# Editing a minibinder against a putative RNA methyltransferase

## The starting design

The starting design was a 69-residue minibinder directed at a putative RNA methyltransferase from Holdemanella, whose sequence here may be just one domain. All structures and effects on binding below were computed, and none was measured.

Target: MLICPVCKKKLIKENKTFRCENNHSFDCAKQGYVNLSRKQTKNHGDNALMVKARTDFLEKDYYDFMRQYVKRKANGSIYLDAGCGQGYYTKEIGTNFEHSYGIDLSKEAILHASKQDKHTQYIVGSLFDMPFLDESIDCVTSIFVPLGQD

Starting binder: KLYELDIYIYNKGEPIIFPFEAEDADSPEEAIDQMVESFIEQNGLELSDENKEALKALVREALEENGLI

The binder's first strand lay alongside a target strand, its backbone hydrogen-bonded to target Val140, Ser142 and Phe144. From this strand, binder Ile7 and Ile9 reached target Val70. The binder's second helix covered the target's helical surface around Phe57, Tyr63, Phe65 and Met66, and binder Glu61 and Glu65 formed salt bridges with target Arg54.

## Design 1: I7L/I9E/L45V

The I7L/I9E/L45V design was predicted to bind more weakly than the start. Binder Ile7 had rested against target Val70, Ile143 and Phe144, and Ile9 against target Val70, Lys73 and Thr141, while Leu45, in a loop, only grazed target Tyr69. The edited binder could not be placed reliably, so its contacts are unknown. A charge in Ile9's largely nonpolar surroundings is a plausible cause, but the edits were not separated.

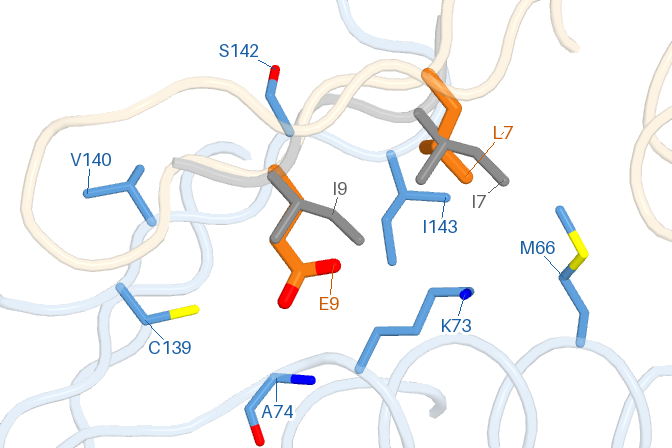
Binder edits I9E and I7L near target Lys73, Val140 and Ile143, with old side chains gray, new ones orange and target residues blue. The close-ups each come from a single predicted structure, whose polar contacts are dashed; only those that persist from model to model count as bonds in the text.

## Design 2: N66S

N66S left predicted affinity essentially unchanged. On the binder's second helix, Asn66 had hydrogen-bonded to the backbone of target Phe144 and touched target Pro146. The shorter serine kept only the proline contact, suggesting that the hydrogen bond added little by itself. The start remained the best design so far.

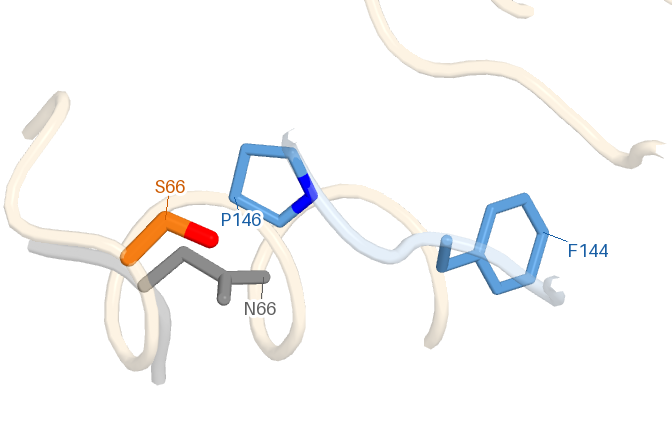
Binder edit N66S beside target Phe144 and Pro146.

## Design 3: I9Y

With I9Y, predicted affinity fell. Isoleucine in the binder's first strand had fitted against target Val70, Lys73 and Thr141, whereas tyrosine yielded no dependable model of the complex. Its large ring may not fit where a compact, branched side chain did. The edit was dropped.

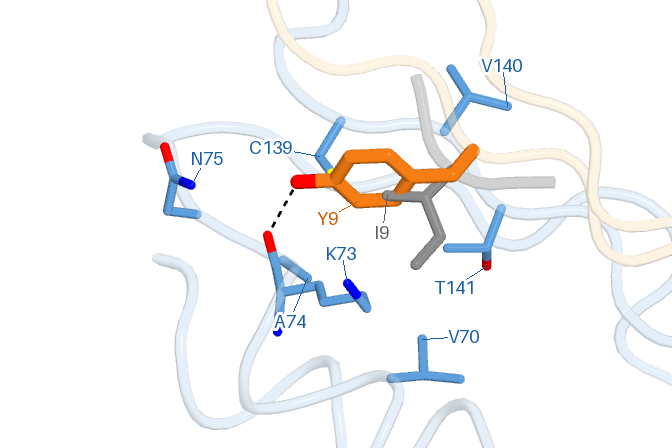
Binder edit I9Y among target Val70, Lys73 and Thr141.

## Design 4: N66W

N66W was expected to enhance affinity. Like asparagine, tryptophan hydrogen-bonded to the backbone of target Phe144 and touched target Pro146, but it also reached target Val145, as binder Leu5 now did. Since serine had shed the hydrogen bond without evident cost, the gain probably came from the broad indole ring covering more nonpolar surface. This became the best design so far.

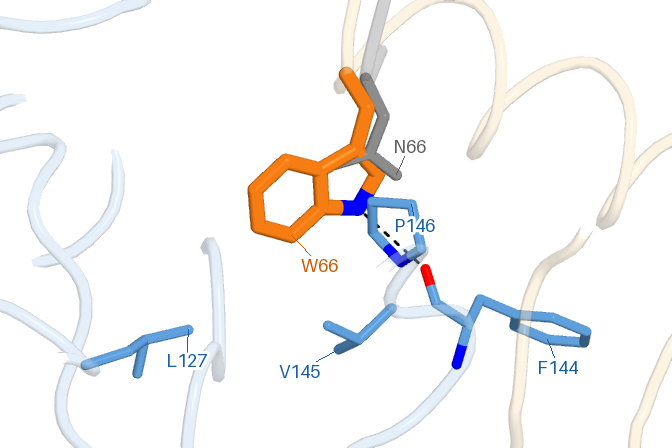
Binder edit N66W with target Phe144, Val145 and Pro146.

## Design 5: D6S

Adding D6S was predicted to make binding tighter. Both residues, in the binder's first strand, made the same backbone hydrogen bonds to target Phe144 and Val145. Nearby, binder Tyr8 gained contact with target Ser142 and Val145, and binder Ile9 with target Ala74. Serine generally suits a strand better than aspartate and may have let the paired strands settle together. D6S was kept.

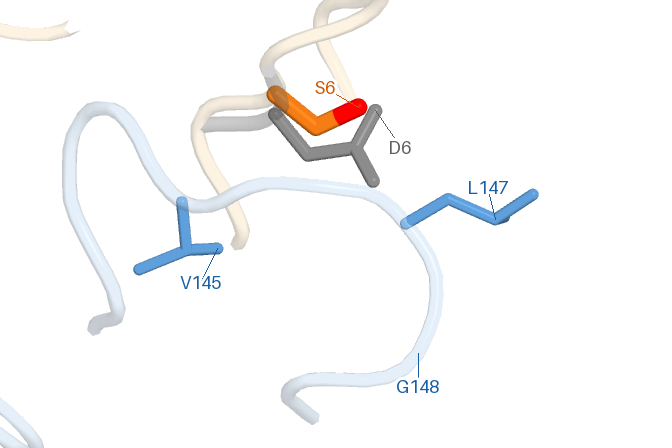
Binder edit D6S near target Val145, Leu147 and Gly148.

## Design 6: L5M/L45P/L68M

L5M/L45P/L68M was expected neither to help nor to hurt. Binder Met5 covered target Phe144, Val145 and Pro146 as leucine had, and binder Pro45 still met target Tyr69. In the binder's final loop, Met68 firmed up a marginal contact with target Pro146. New contacts with target Leu147 and Phe65 appeared, but those gained with D6S vanished, perhaps cancelling any benefit. None of these edits was retained.

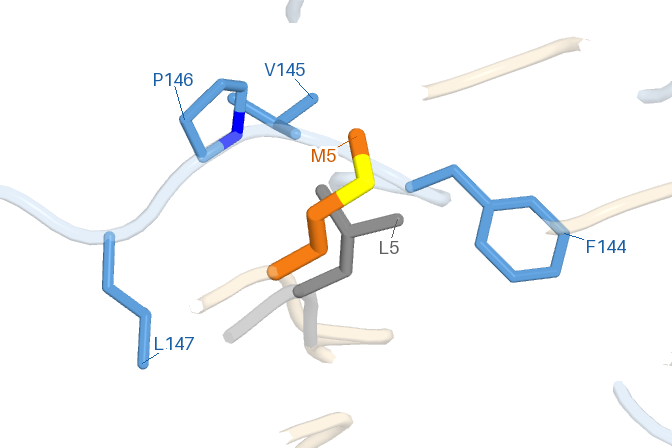
Binder edit L5M against target Phe144, Val145 and Pro146.

## Design 7: N51Q

Predicted affinity held steady with N51Q. On the binder's second helix, glutamine lay against target Phe65 just as asparagine had. Binder Leu47 also reached that ring, and binder Glu50 met target Tyr62, without apparent benefit. The best design so far stayed as it was.

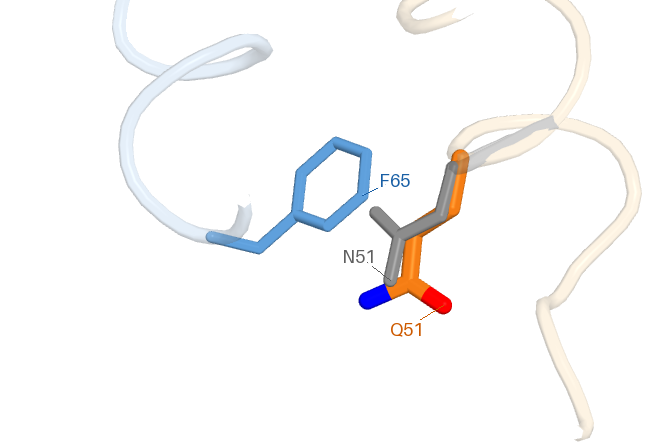
Binder edit N51Q next to target Phe65.

## Design 8: N43S/L45M/N51Q

The N43S/L45M/N51Q design was expected to be a stronger binder. Binder Leu45 had touched only target Tyr69, but the longer, flexible methionine spanned target Phe65, Met66 and Tyr69. Binder Ser43, ending the first helix, merely brushed target Tyr69, like the asparagine before it, and Gln51 stayed on target Phe65. Binder Leu55 gained target Phe144, while Ile7 lost some packing.

N51Q alone had been neutral, and methionine's wider nonpolar reach is an attractive explanation, though it was not isolated. All three edits were carried forward.

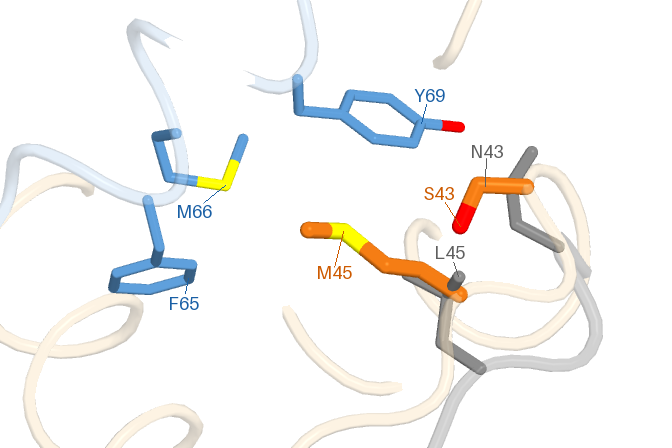
Binder edits L45M and N43S by target Phe65, Met66 and Tyr69.

## Design 9: F18Y

F18Y made no appreciable difference to predicted binding. On the binder's second strand, either ring lay against target Tyr69 and Lys73, and the added hydroxyl formed no hydrogen bond to the target. Phenylalanine stayed.

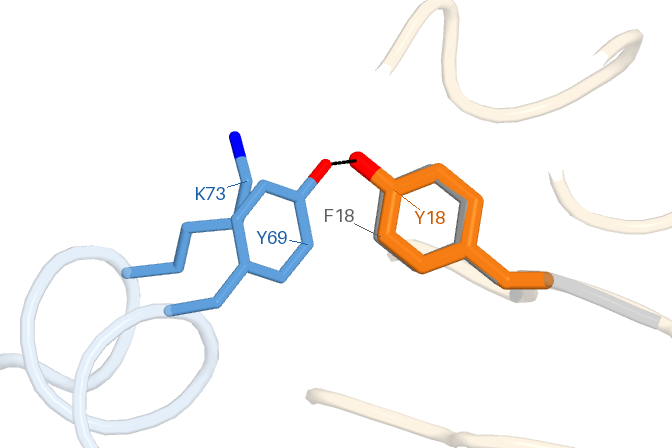
Binder edit F18Y with target Tyr69 and Lys73.

## Design 10: I17L/P19R/D26E

Predicted affinity rose with I17L/P19R/D26E. None of the replaced residues had held a lasting contact with the target. Now Arg19, on the binder's second strand, leaned on target Leu147, Leu17 skimmed the same residue, and Glu26 remained free in its loop. Binder Ser6 gained a hydrogen bond to the backbone of target Val145, and binder Ile7 regained target Phe144.

Arginine's long aliphatic stem can cover a leucine, and removing proline can regularize a strand. Either might have contributed, and the whole set joined the best design so far.

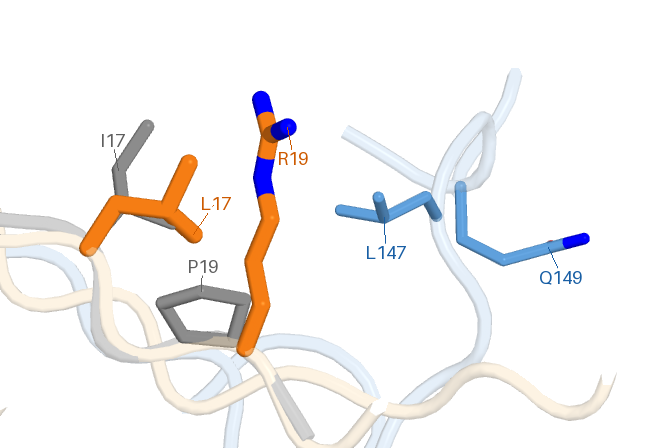
Binder edits I17L and P19R near target Leu147 and Gln149.

## Design 11: F18Y

On this background, F18Y was predicted to leave affinity about where it was. Binder Tyr18 kept phenylalanine's packing against target Tyr69 and added a hydrogen bond to it, but lost target Lys73. The trade apparently brought no net gain and was not adopted.

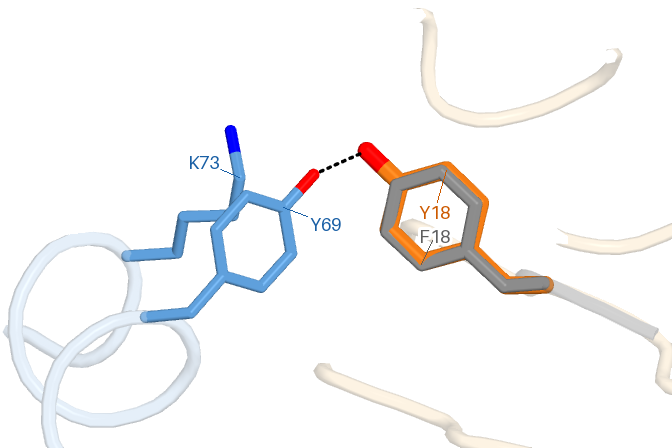
Binder edit F18Y alongside target Tyr69 and Lys73.

## Design 12: E41K

E41K was expected to have little effect on affinity. Neither glutamate nor lysine at this spot on the binder's first helix engaged the target consistently, which probably explains why reversing the charge went unnoticed. Glu41 was retained.

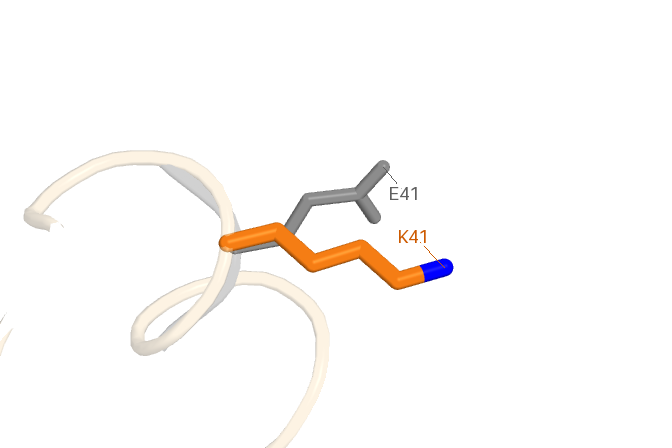
Binder edit E41K, with no target residue close enough to be drawn.

## Design 13: I9A/L58E/E65Q

I9A/L58E/E65Q was predicted to bind far more weakly than the best design so far. Binder Ala9 lost target Val70 and Lys73 and scarcely reached target Val140 and Thr141, while the following binder loop lost hydrogen bonds to target Asn75 and Asp138. On the second helix, binder Leu58 had nestled among target Tyr63, Met66 and Phe144. Glutamate kept only Phe144 of these, and met target Tyr89 with a hydrogen bond. Binder Gln65 escaped the like charge of target Asp46 but gave up the salt bridge to target Arg54.

Lost packing, a charge in a hydrophobic site and a broken ion pair could all have contributed. The set was discarded.

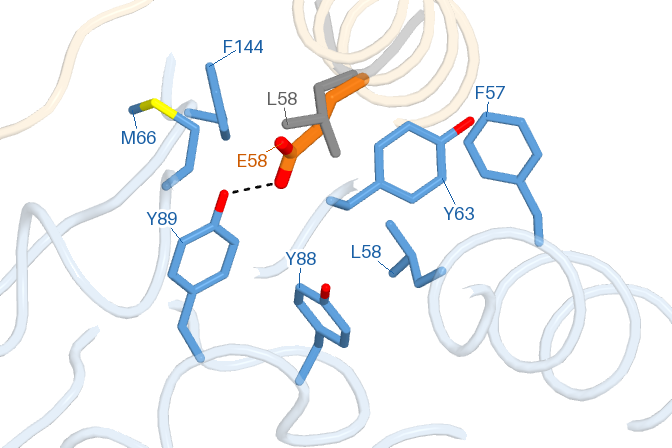
Binder edit L58E among target Tyr63, Met66, Tyr89 and Phe144.

## Design 14: R19E/M45L/L58Q/E61F

R19E/M45L/L58Q/E61F was expected to reduce affinity. Binder Glu19 still touched target Leu147, but Leu45 relinquished target Phe65 and Met66. Binder Gln58 hydrogen-bonded to target Tyr89 while losing target Met66. Binder Phe61 lay against target Arg54 and Leu58 but could not replace glutamate's salt bridge, and the bridge from binder Glu65 disappeared too.

Both polar replacements at binder position 58 thus found target Tyr89, hinting that this hydrogen bond is a poor exchange for nonpolar packing, although neither was tested alone. These edits were left behind.

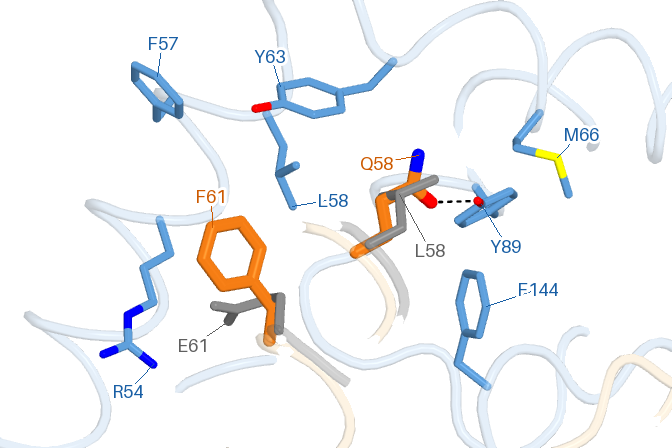
Binder edits L58Q and E61F near target Arg54, Tyr63, Met66 and Tyr89.

## Design 15: I7V/F20L/D24N/L68M

The I7V/F20L/D24N/L68M design was predicted to bind more tightly. In the binder's strands, the smaller Val7 and Leu20 both kept target Phe144, though Val7 lost target Ile143. Binder Met68 turned a glancing contact with target Pro146 into a firm one, and loop position 24 stayed clear of the target. Binder Glu4 shifted from target Leu147 to Pro146 and hydrogen-bonded to the backbone of target Gly148.

The contacts single out no cause, and L68M had already appeared in a neutral set. All four edits were kept.

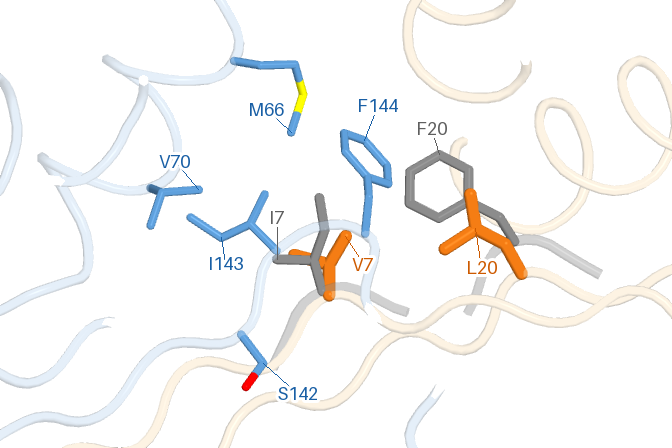
Binder edits I7V and F20L around target Ile143 and Phe144.

## Design 16: F18Y

Here F18Y produced no clear change in predicted affinity. Binder Tyr18 preserved the ring contact with target Tyr69 and added a hydrogen bond to it, which perhaps only repaid the cost of shedding water. Phe18 remained.

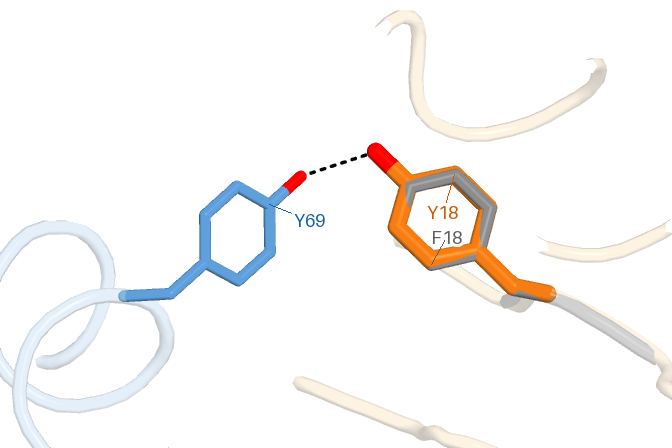
Binder edit F18Y beside target Tyr69.

## The final design

Design 15 was the best overall, with a confidently modelled interface, and was expected to be a far stronger binder than the start. It carried D6S/I7V/I17L/P19R/F20L/D24N/D26E/N43S/L45M/N51Q/N66W/L68M.

Final binder: KLYELSVYIYNKGEPILFRLEAENAESPEEAIDQMVESFIEQSGMELSDEQKEALKALVREALEEWGMI

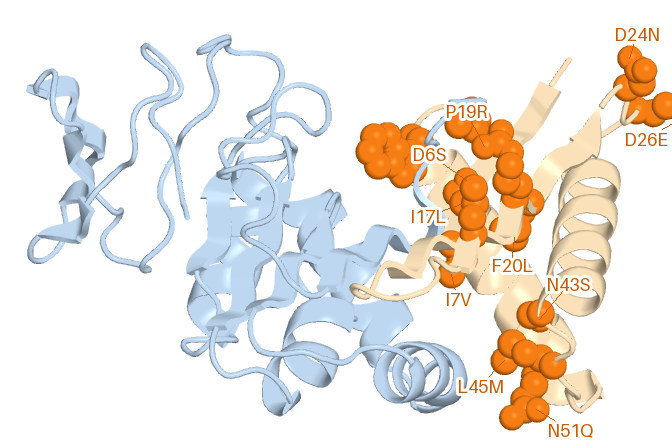
The whole final complex, with the target pale blue, the binder pale orange and side chains that differ from the start as orange spheres.

## What this target wants from a binder

The predictions favor a binder strand paired with target Val140 through Val145, with serine rather than aspartate at binder position 6 and a medium-sized, branched hydrophobic residue such as isoleucine at position 9. They also favor nonpolar cover for target Phe144, Val145 and Pro146. Tryptophan at binder position 66 has the clearest support there, while Leu5, Val7, Leu20 and Met68 complete the patch.

On the target's helices, the favored arrangement has binder Met45 across target Phe65, Met66 and Tyr69, binder Leu58 against target Tyr63 and Met66, and an acidic side chain such as binder Glu61 at target Arg54. Those preferences rest on combined edits and are less certain.

The predictions argue against tyrosine at binder position 9 and, more tentatively, against charged or tiny residues there, polar residues at position 58, and loss of the salt bridge to target Arg54. An added hydroxyl at binder position 18 or a charge reversal at position 41 is expected to offer little.